Q: The target is a bacterial glycoside hydrolase, or possibly one domain of it: MVKQENNKMKSRGKSVDKKREKAPEKTVEFTYTAPDAKKVFLAGEFNSWDTRSVPMKKDKKGVWKIKIKLTPGRYEYKFFADDVWVESLPGAEFSYNPFGSQNFIHWVK

The starting minibinder is: SDAAKIAEIMANLKEVDDLLLKYLETTSPADKKKYLEEAMGPMMAIMGIIKSIKDPKSKENLEIVVKEPKDAVKKYLAQ

Predicted complex (target, then binder):
Amino acid sequence: MVKQENNKMKSRGKSVDKKREKAPEKTVEFTYTAPDAKKVFLAGEFNSWDTRSVPMKKDKKGVWKIKIKLTPGRYEYKFFADDVWVESLPGAEFSYNPFGSQNFIHWVK
Amino acid sequence: SDAAKIAEIMANLKEVDDLLLKYLETTSPADKKKYLEEAMGPMMAIMGIIKSIKDPKSKENLEIVVKEPKDAVKKYLAQ
Repeated sequence: MVKQENNKMKSRGKSVDKKREKAPEKTVEFTYTAPDAKKVFLAGEFNSWDTRSVPMKKDKKGVWKIKIKLTPGRYEYKFFADDVWVESLPGAEFSYNPFGSQNFIHWVK
Repeated sequence: SDAAKIAEIMANLKEVDDLLLKYLETTSPADKKKYLEEAMGPMMAIMGIIKSIKDPKSKENLEIVVKEPKDAVKKYLAQ
């Protein structure tokens, strides 16, 4: 009596690009209250600090918002409002960047 | 790989150099501020990528190469 082994079709299609196996991404919302700002972008480690690629949208109360997907981890970020970096977020955790200003920290669990 | 990271650093350095040239060429105080603020992003990207370079000699050399534009941006921001 021959035992049939379940020969699972191995998806050997794993990319040659062998990154560390990703934890699931989570949707993270960033907010910034600036009713008088005309444009606000989110920049940080997750977008190589690009001041143009992540535009935020202002709601009726003057709160700018954006949702992005991030894996669990620690992310430094800043808001870029009307072509100037936002330098103060009261209550936010921060570290100093090489230029002596604050990069803010968001933890994704 | 370190090689891919070095290429990304060099691309960001080109953007910083281009922005600093615009900063030096314009007579508009508003445009000077704009170009300088825009140069901070690519500089922060460079500094973040350097931290992830594995080879210590490569990291040391990169820190030397980026020092002049980093110091220029820092100095001009302080004015």

A: All structures and binding outcomes here are computed predictions, not measurements.

Q: What does p.Met44Gln do in the binder's second helix?

A: The variant is expected to be a much weaker binder. Met44 lies against the target's Trp49, Trp85 and Asn97, whereas with glutamine no reliable pose emerges. A polar amide probably suits this largely aromatic pocket poorly.

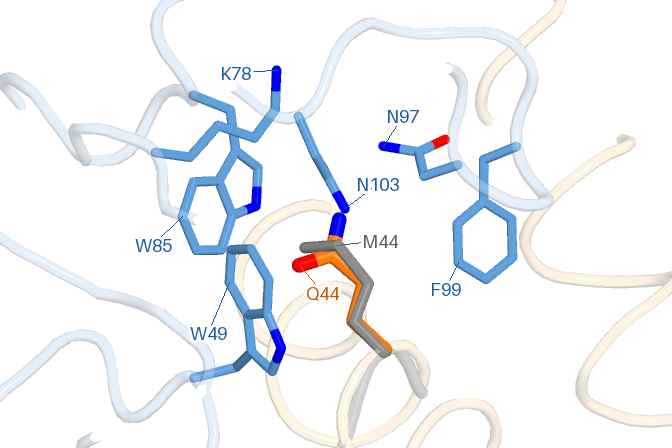
Binder mutation p.Met44Gln overlaid on the parent pose near target Trp49, Trp85 and Asn97, with the old side chain gray, the new one orange and target residues blue. Dashes in these pictures mark polar contacts in a single prediction; the text counts only contacts that most of the models share.

Q: And p.Glu37Lys, in the same helix?

A: A far weaker binder is expected. Glu37 touches target Val84 and Trp85, and hydrogen-bonds to Trp85 through both its backbone and its side chain. Lysine cannot accept a hydrogen bond as a carboxylate does, which may be why the complex becomes uncertain.

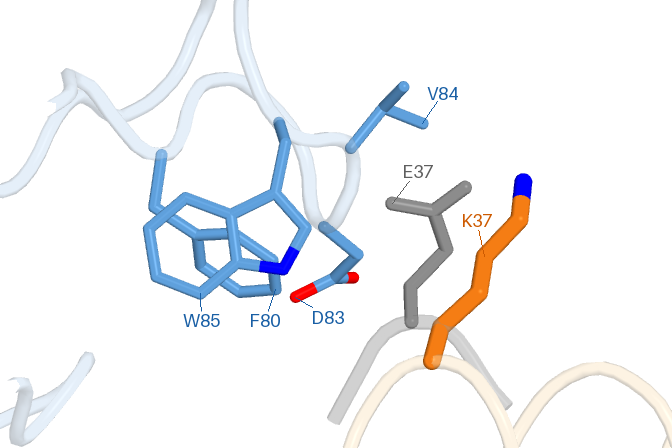
Binder mutation p.Glu37Lys beside target Asp83, Val84 and Trp85.

Q: How does p.Leu21Trp fare in the first helix?

A: It is expected to be a much weaker binder, with no dependable pose. Leu21 has no consistent target contact, so the interface does not explain this. The large ring might disrupt the binder's own packing.

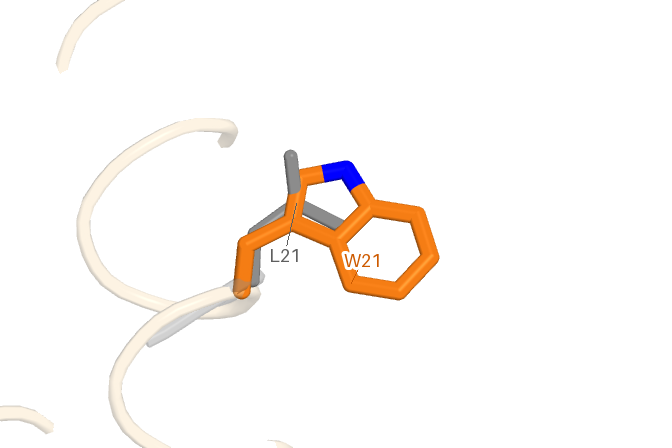
Binder mutation p.Leu21Trp overlaid on the parent pose, with no target residue nearby.

Q: What about p.Gly41Ser + p.Met44Leu, both in the second helix?

A: Expected binding is about unchanged, so the parent sequence stays. Gly41 grazes target Ser48, Trp49 and Trp85, and Met44 occupies its pocket. The variant adopts a different pose in which neither new residue keeps a stable contact, so it says little about leucine in that pocket.

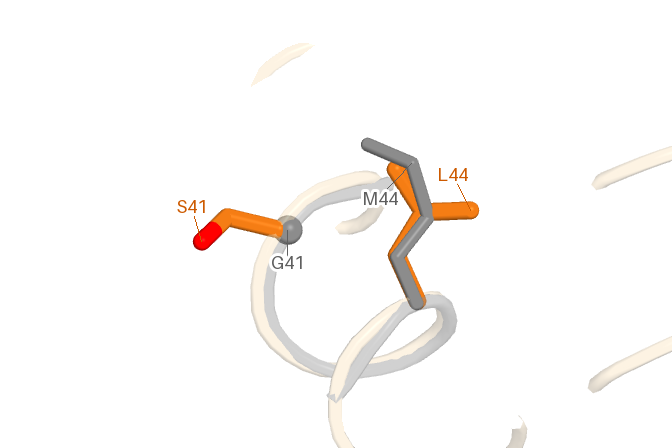
Binder mutations p.Gly41Ser + p.Met44Leu, with the old binder overlaid on the new pose and no target residue nearby.

Q: What happens with p.Lys74Gln in the third helix?

A: This is expected to be a weaker binder. Lys74 only brushes target Pro98 and Phe99. Glutamine hydrogen-bonds to the Pro98 backbone and rests on Phe99, but the pose shifts. Those local gains do not account for the decline.

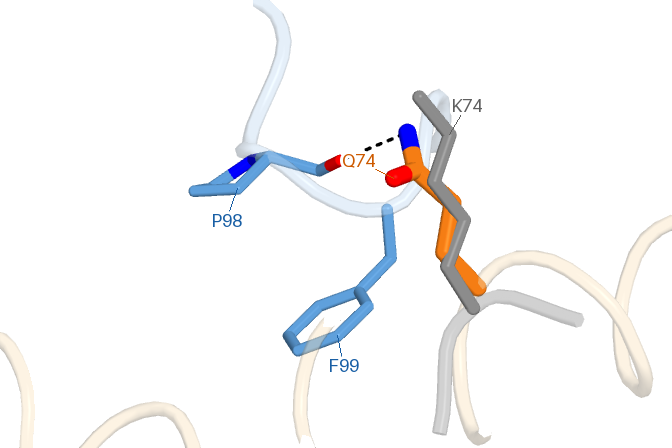
Binder mutation p.Lys74Gln beside target Pro98 and Phe99.

Q: And p.Met44Leu + p.Met47Leu in the second helix?

A: The pair is expected to make a stronger binder, and becomes the parent sequence. In a shifted pose, Leu44 keeps target Trp49 and Asn97 and trades Trp85 for Phe99. Leu47 retains the methionine's contact with Pro98 and adds Phe99. Less flexible hydrophobic side chains may fit more snugly around that ring, though neither mutation can be credited alone.

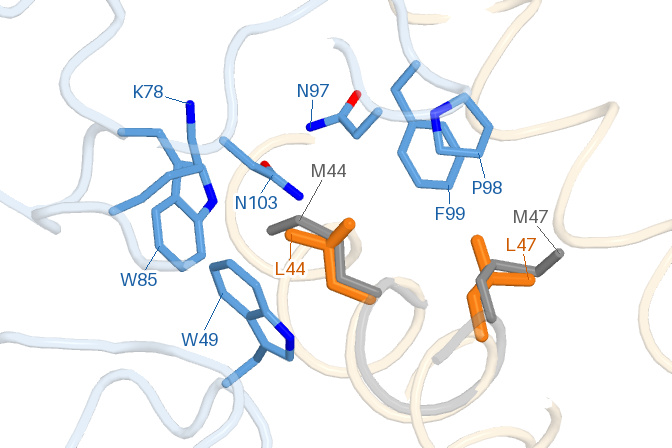
Binder mutations p.Met44Leu + p.Met47Leu among target Trp49, Trp85, Asn97, Pro98 and Phe99.

Q: From that parent sequence, what does p.Leu47Arg do?

A: Expect a far weaker binder. Leu47 covers target Pro98 and Phe99, while the arginine variant cannot be placed reliably. Burying a charge against these nonpolar rings is probably costly.

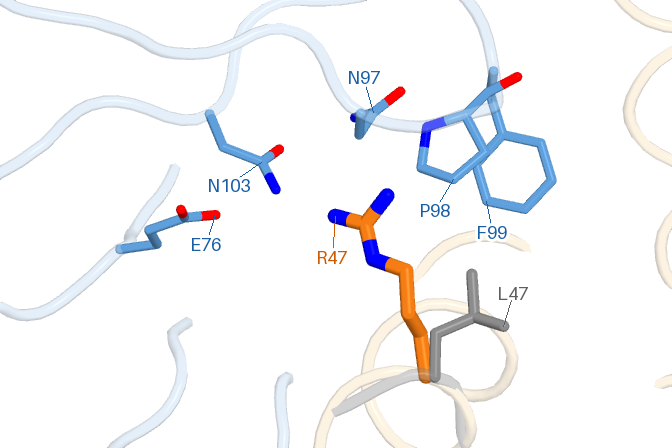
Binder mutation p.Leu47Arg overlaid on the parent pose near target Asn97, Pro98 and Phe99.

Q: How about p.Ala45Met + p.Leu77Phe, in the second and third helices?

A: Together they are expected to give a weaker binder. Ala45 meets target Ser48 and Trp49, but methionine keeps only Ser48. Leu77 sits against target Phe99, which phenylalanine hardly reaches. The pose shifts, suggesting that one or both larger side chains fit badly.

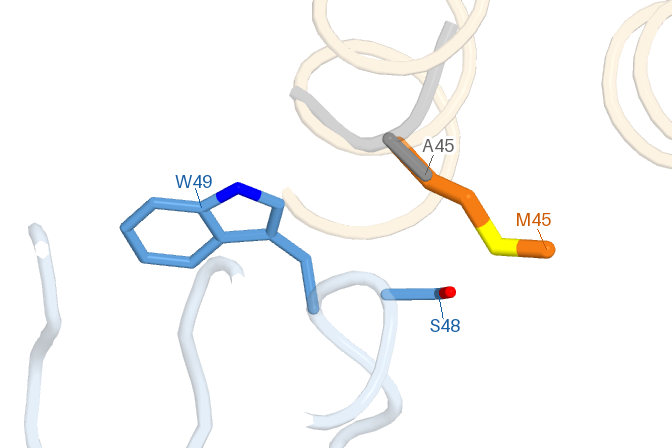
Binder mutation p.Ala45Met beside target Ser48 and Trp49.

Q: What does the isomer swap p.Leu44Ile do?

A: A weaker binder is expected. Isoleucine touches the same target residues, Trp49, Asn97 and Phe99, but its branch near the backbone may be what shifts the pose. Binder Glu37 and Lys74 gain contacts with target Phe80 and Phe99, respectively, while binder Glu38 approaches the like-charged target Asp83. Shape seems to matter as well as hydrophobicity.

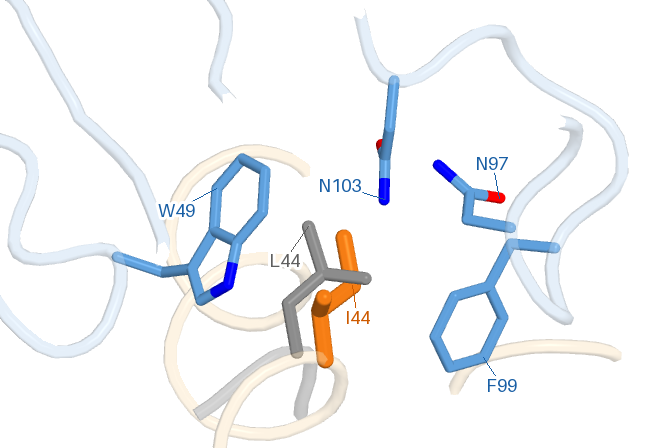
Binder mutation p.Leu44Ile among target Trp49, Asn97 and Phe99.

Q: And p.Glu15Arg + p.Lys70Thr, in the first and third helices?

A: That variant is expected to be a weaker binder. Glu15 skims target Arg52 and Lys70 leans on target Phe99, and neither replacement holds a contact. Binder Ala7, Lys14 and Asp17 instead engage target Trp49, Glu76 and Asn97, respectively. These apparently fail to compensate, but either mutation could be responsible.

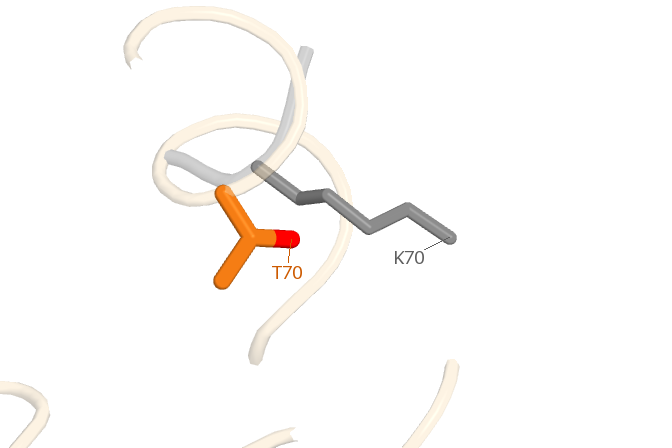
Binder mutation p.Lys70Thr, with the old binder overlaid on the new pose and no target residue nearby.

Q: What comes of p.Val73Trp in the third helix?

A: It is expected to be a far weaker binder. Both side chains contact target Phe99, but the pose shifts with tryptophan. Its bulk probably crowds the other binder residues around that ring.

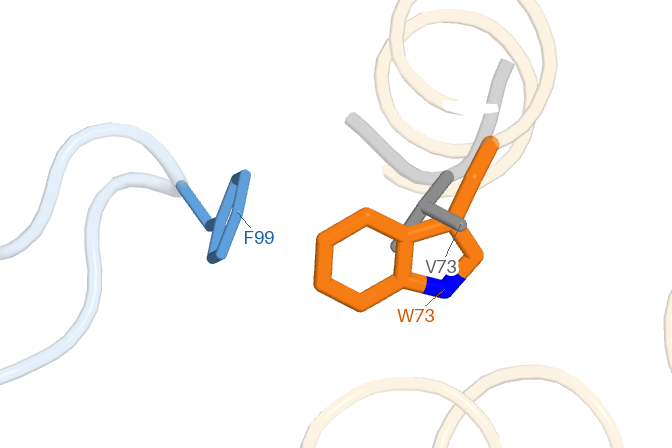
Binder mutation p.Val73Trp beside target Phe99.

Q: What about p.Glu37Asp + p.Leu44Val?

A: A much weaker binder is expected, with no trustworthy pose. Both side chains are shorter. Aspartate may fall short of the target Trp85 backbone, and valine may underfill the space between target Trp49, Asn97 and Phe99. This trial cannot separate the two effects.

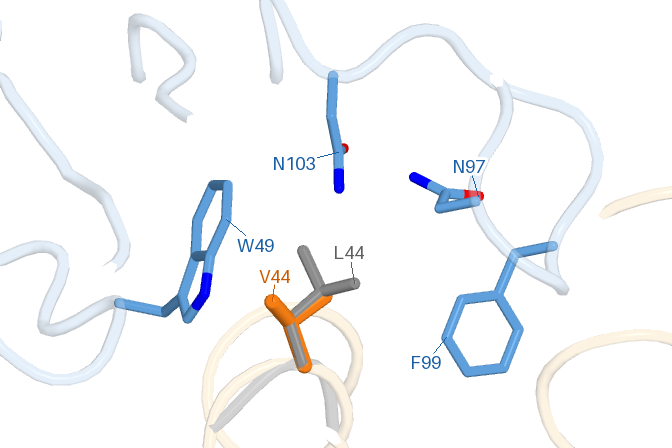
Binder mutation p.Leu44Val overlaid on the parent pose near target Trp49, Asn97 and Phe99.

Q: How does p.Asn12Phe fare in the first helix?

A: The expectation is a stronger binder, and the mutation joins the parent sequence. Asn12 has no lasting target contact, while phenylalanine settles against target Ser48 as the pose shifts. The ring plausibly extends the buried surface.

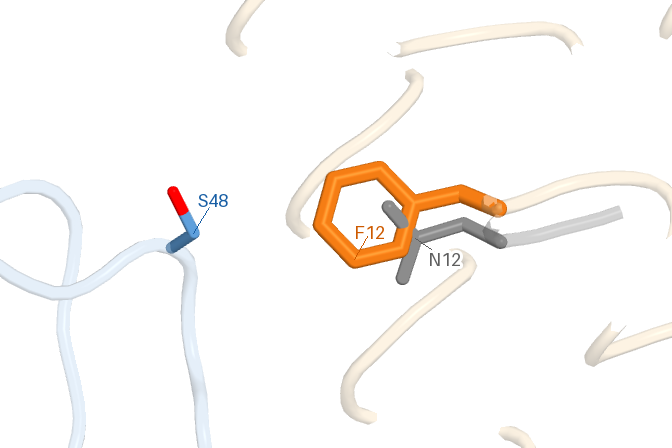
Binder mutation p.Asn12Phe beside target Ser48.

Q: And p.Glu38Leu in the second helix?

A: This is expected to be a stronger binder, and is carried forward. Glu38 makes no regular contact in the parent sequence, whereas leucine reaches target Phe80, a natural hydrophobic partner. Removing an acid that lies near target Asp83 in some poses may also help.

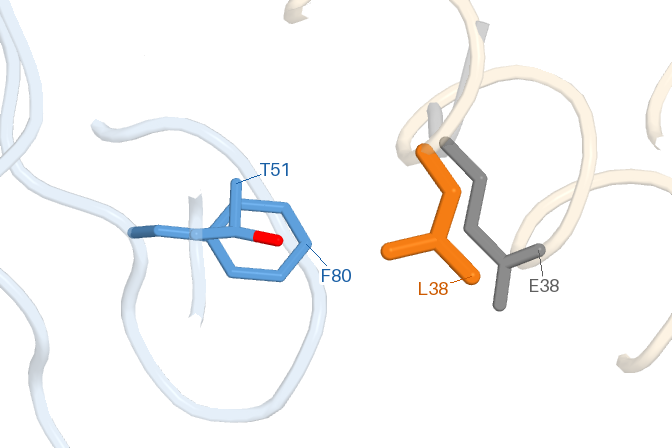
Binder mutation p.Glu38Leu near target Thr51 and Phe80.

Q: What does p.Thr27Ser do in the loop after the first helix?

A: Expected binding stays much the same, and the mutation is not kept. Neither residue engages the target, so the lost methyl group seems unimportant.

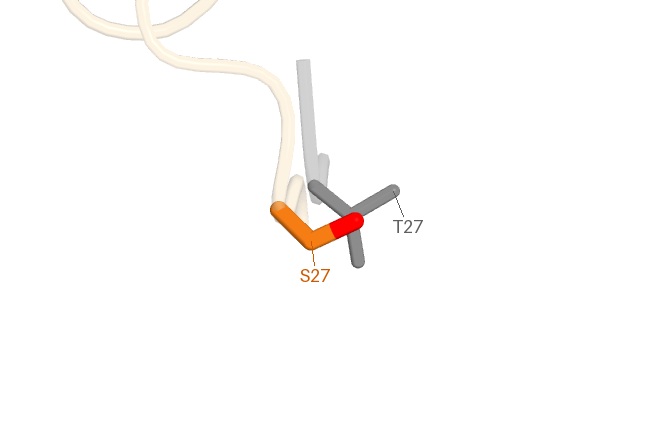
Binder mutation p.Thr27Ser, with no target residue nearby.

Q: And its neighbor, p.Ser28Asp?

A: The variant is expected to be neither a stronger nor a weaker binder, so the parent sequence stands. Serine and aspartate both stay clear of the target. Binder Lys33 picks up a contact with target Val84, to no evident benefit.

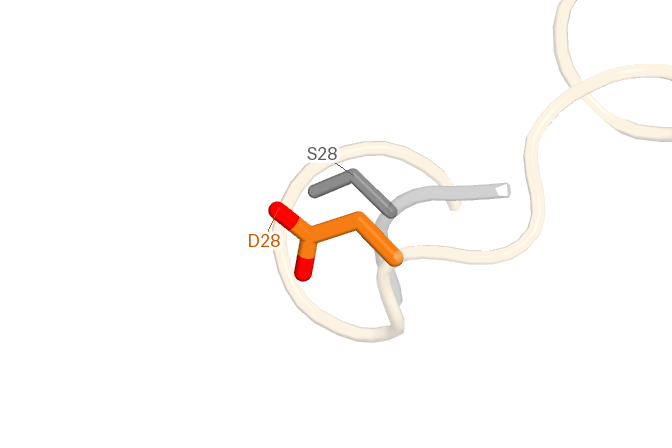
Binder mutation p.Ser28Asp, with no target residue nearby.

Q: What happens with p.Phe12Leu + p.Glu37Arg?

A: They are expected to yield a weaker binder. Leu12 loses the phenylalanine's contact with target Ser48. Arg37 keeps target Val84 and its own backbone hydrogen bond to Trp85, and avoids the glutamate's like-charge approach to target Glu87. However, its side chain bonds to the target backbone at Asp83 instead of Trp85 and no longer rests on Trp85. Losses at either position could explain the result.

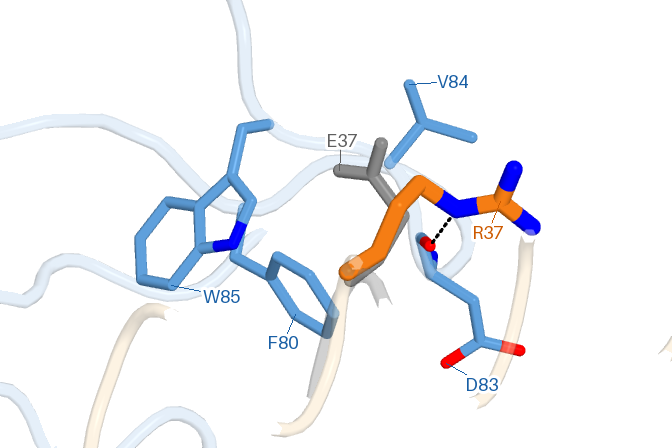
Binder mutation p.Glu37Arg beside target Asp83, Val84 and Trp85.

Q: How about p.Lys34Leu in the second helix?

A: A stronger binder is expected, and it becomes the parent sequence. Lys34 forms no persistent contact, not even a salt bridge, while leucine nestles against target Asp83. The gain probably comes from close packing, since leucine has no charge to offer.

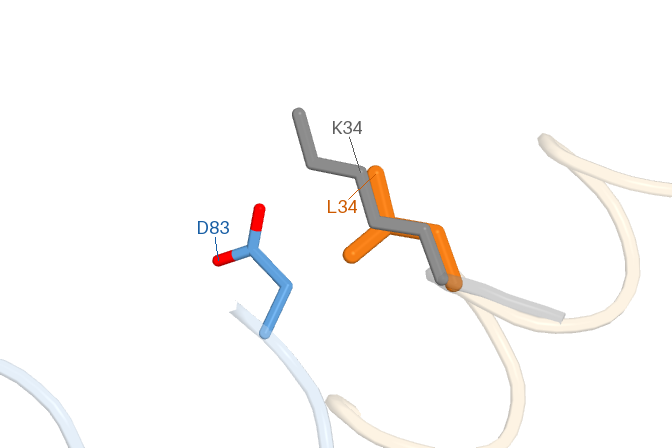
Binder mutation p.Lys34Leu beside target Asp83.

Q: Which design is best overall?

A: The one carrying p.Asn12Phe + p.Lys34Leu + p.Glu38Leu + p.Met44Leu + p.Met47Leu. It is expected to be a far stronger binder than the start, and its interface is predicted with confidence.

Its sequence is: SDAAKIAEIMAFLKEVDDLLLKYLETTSPADKKLYLELAMGPMLAILGIIKSIKDPKSKENLEIVVKEPKDAVKKYLAQ

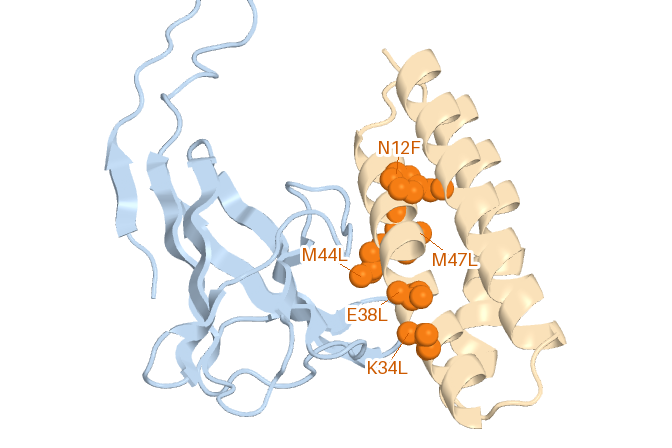
The final complex, with the target pale blue, the binder pale orange and side chains that differ from the start as orange spheres.

Q: What does this target want from a binder?

A: The predictions favor a close-fitting, mostly hydrophobic face centered on the second helix. Target Phe99 is the hub, surrounded by binder Met40, Met43, Leu44, Leu47, Lys70, Val73 and Leu77. Leucines suit positions 44 and 47, where they also reach target Trp49 and Pro98, respectively. Glutamate is favored at 37 for its hydrogen bonding to target Trp85, and a small alanine at 45 fits beside target Ser48. At the edges, binder Phe12, Leu34 and Leu38 add packing against target Ser48, Asp83 and Phe80.

The predictions disfavor glutamine or isoleucine at binder position 44, arginine at 47, lysine at 37, glutamine at 74, and tryptophan at 21 or 73. The loop mutations at 27 and 28 make little difference. An added contact is not enough by itself: it seems to help when the side chain's shape also suits the existing interface.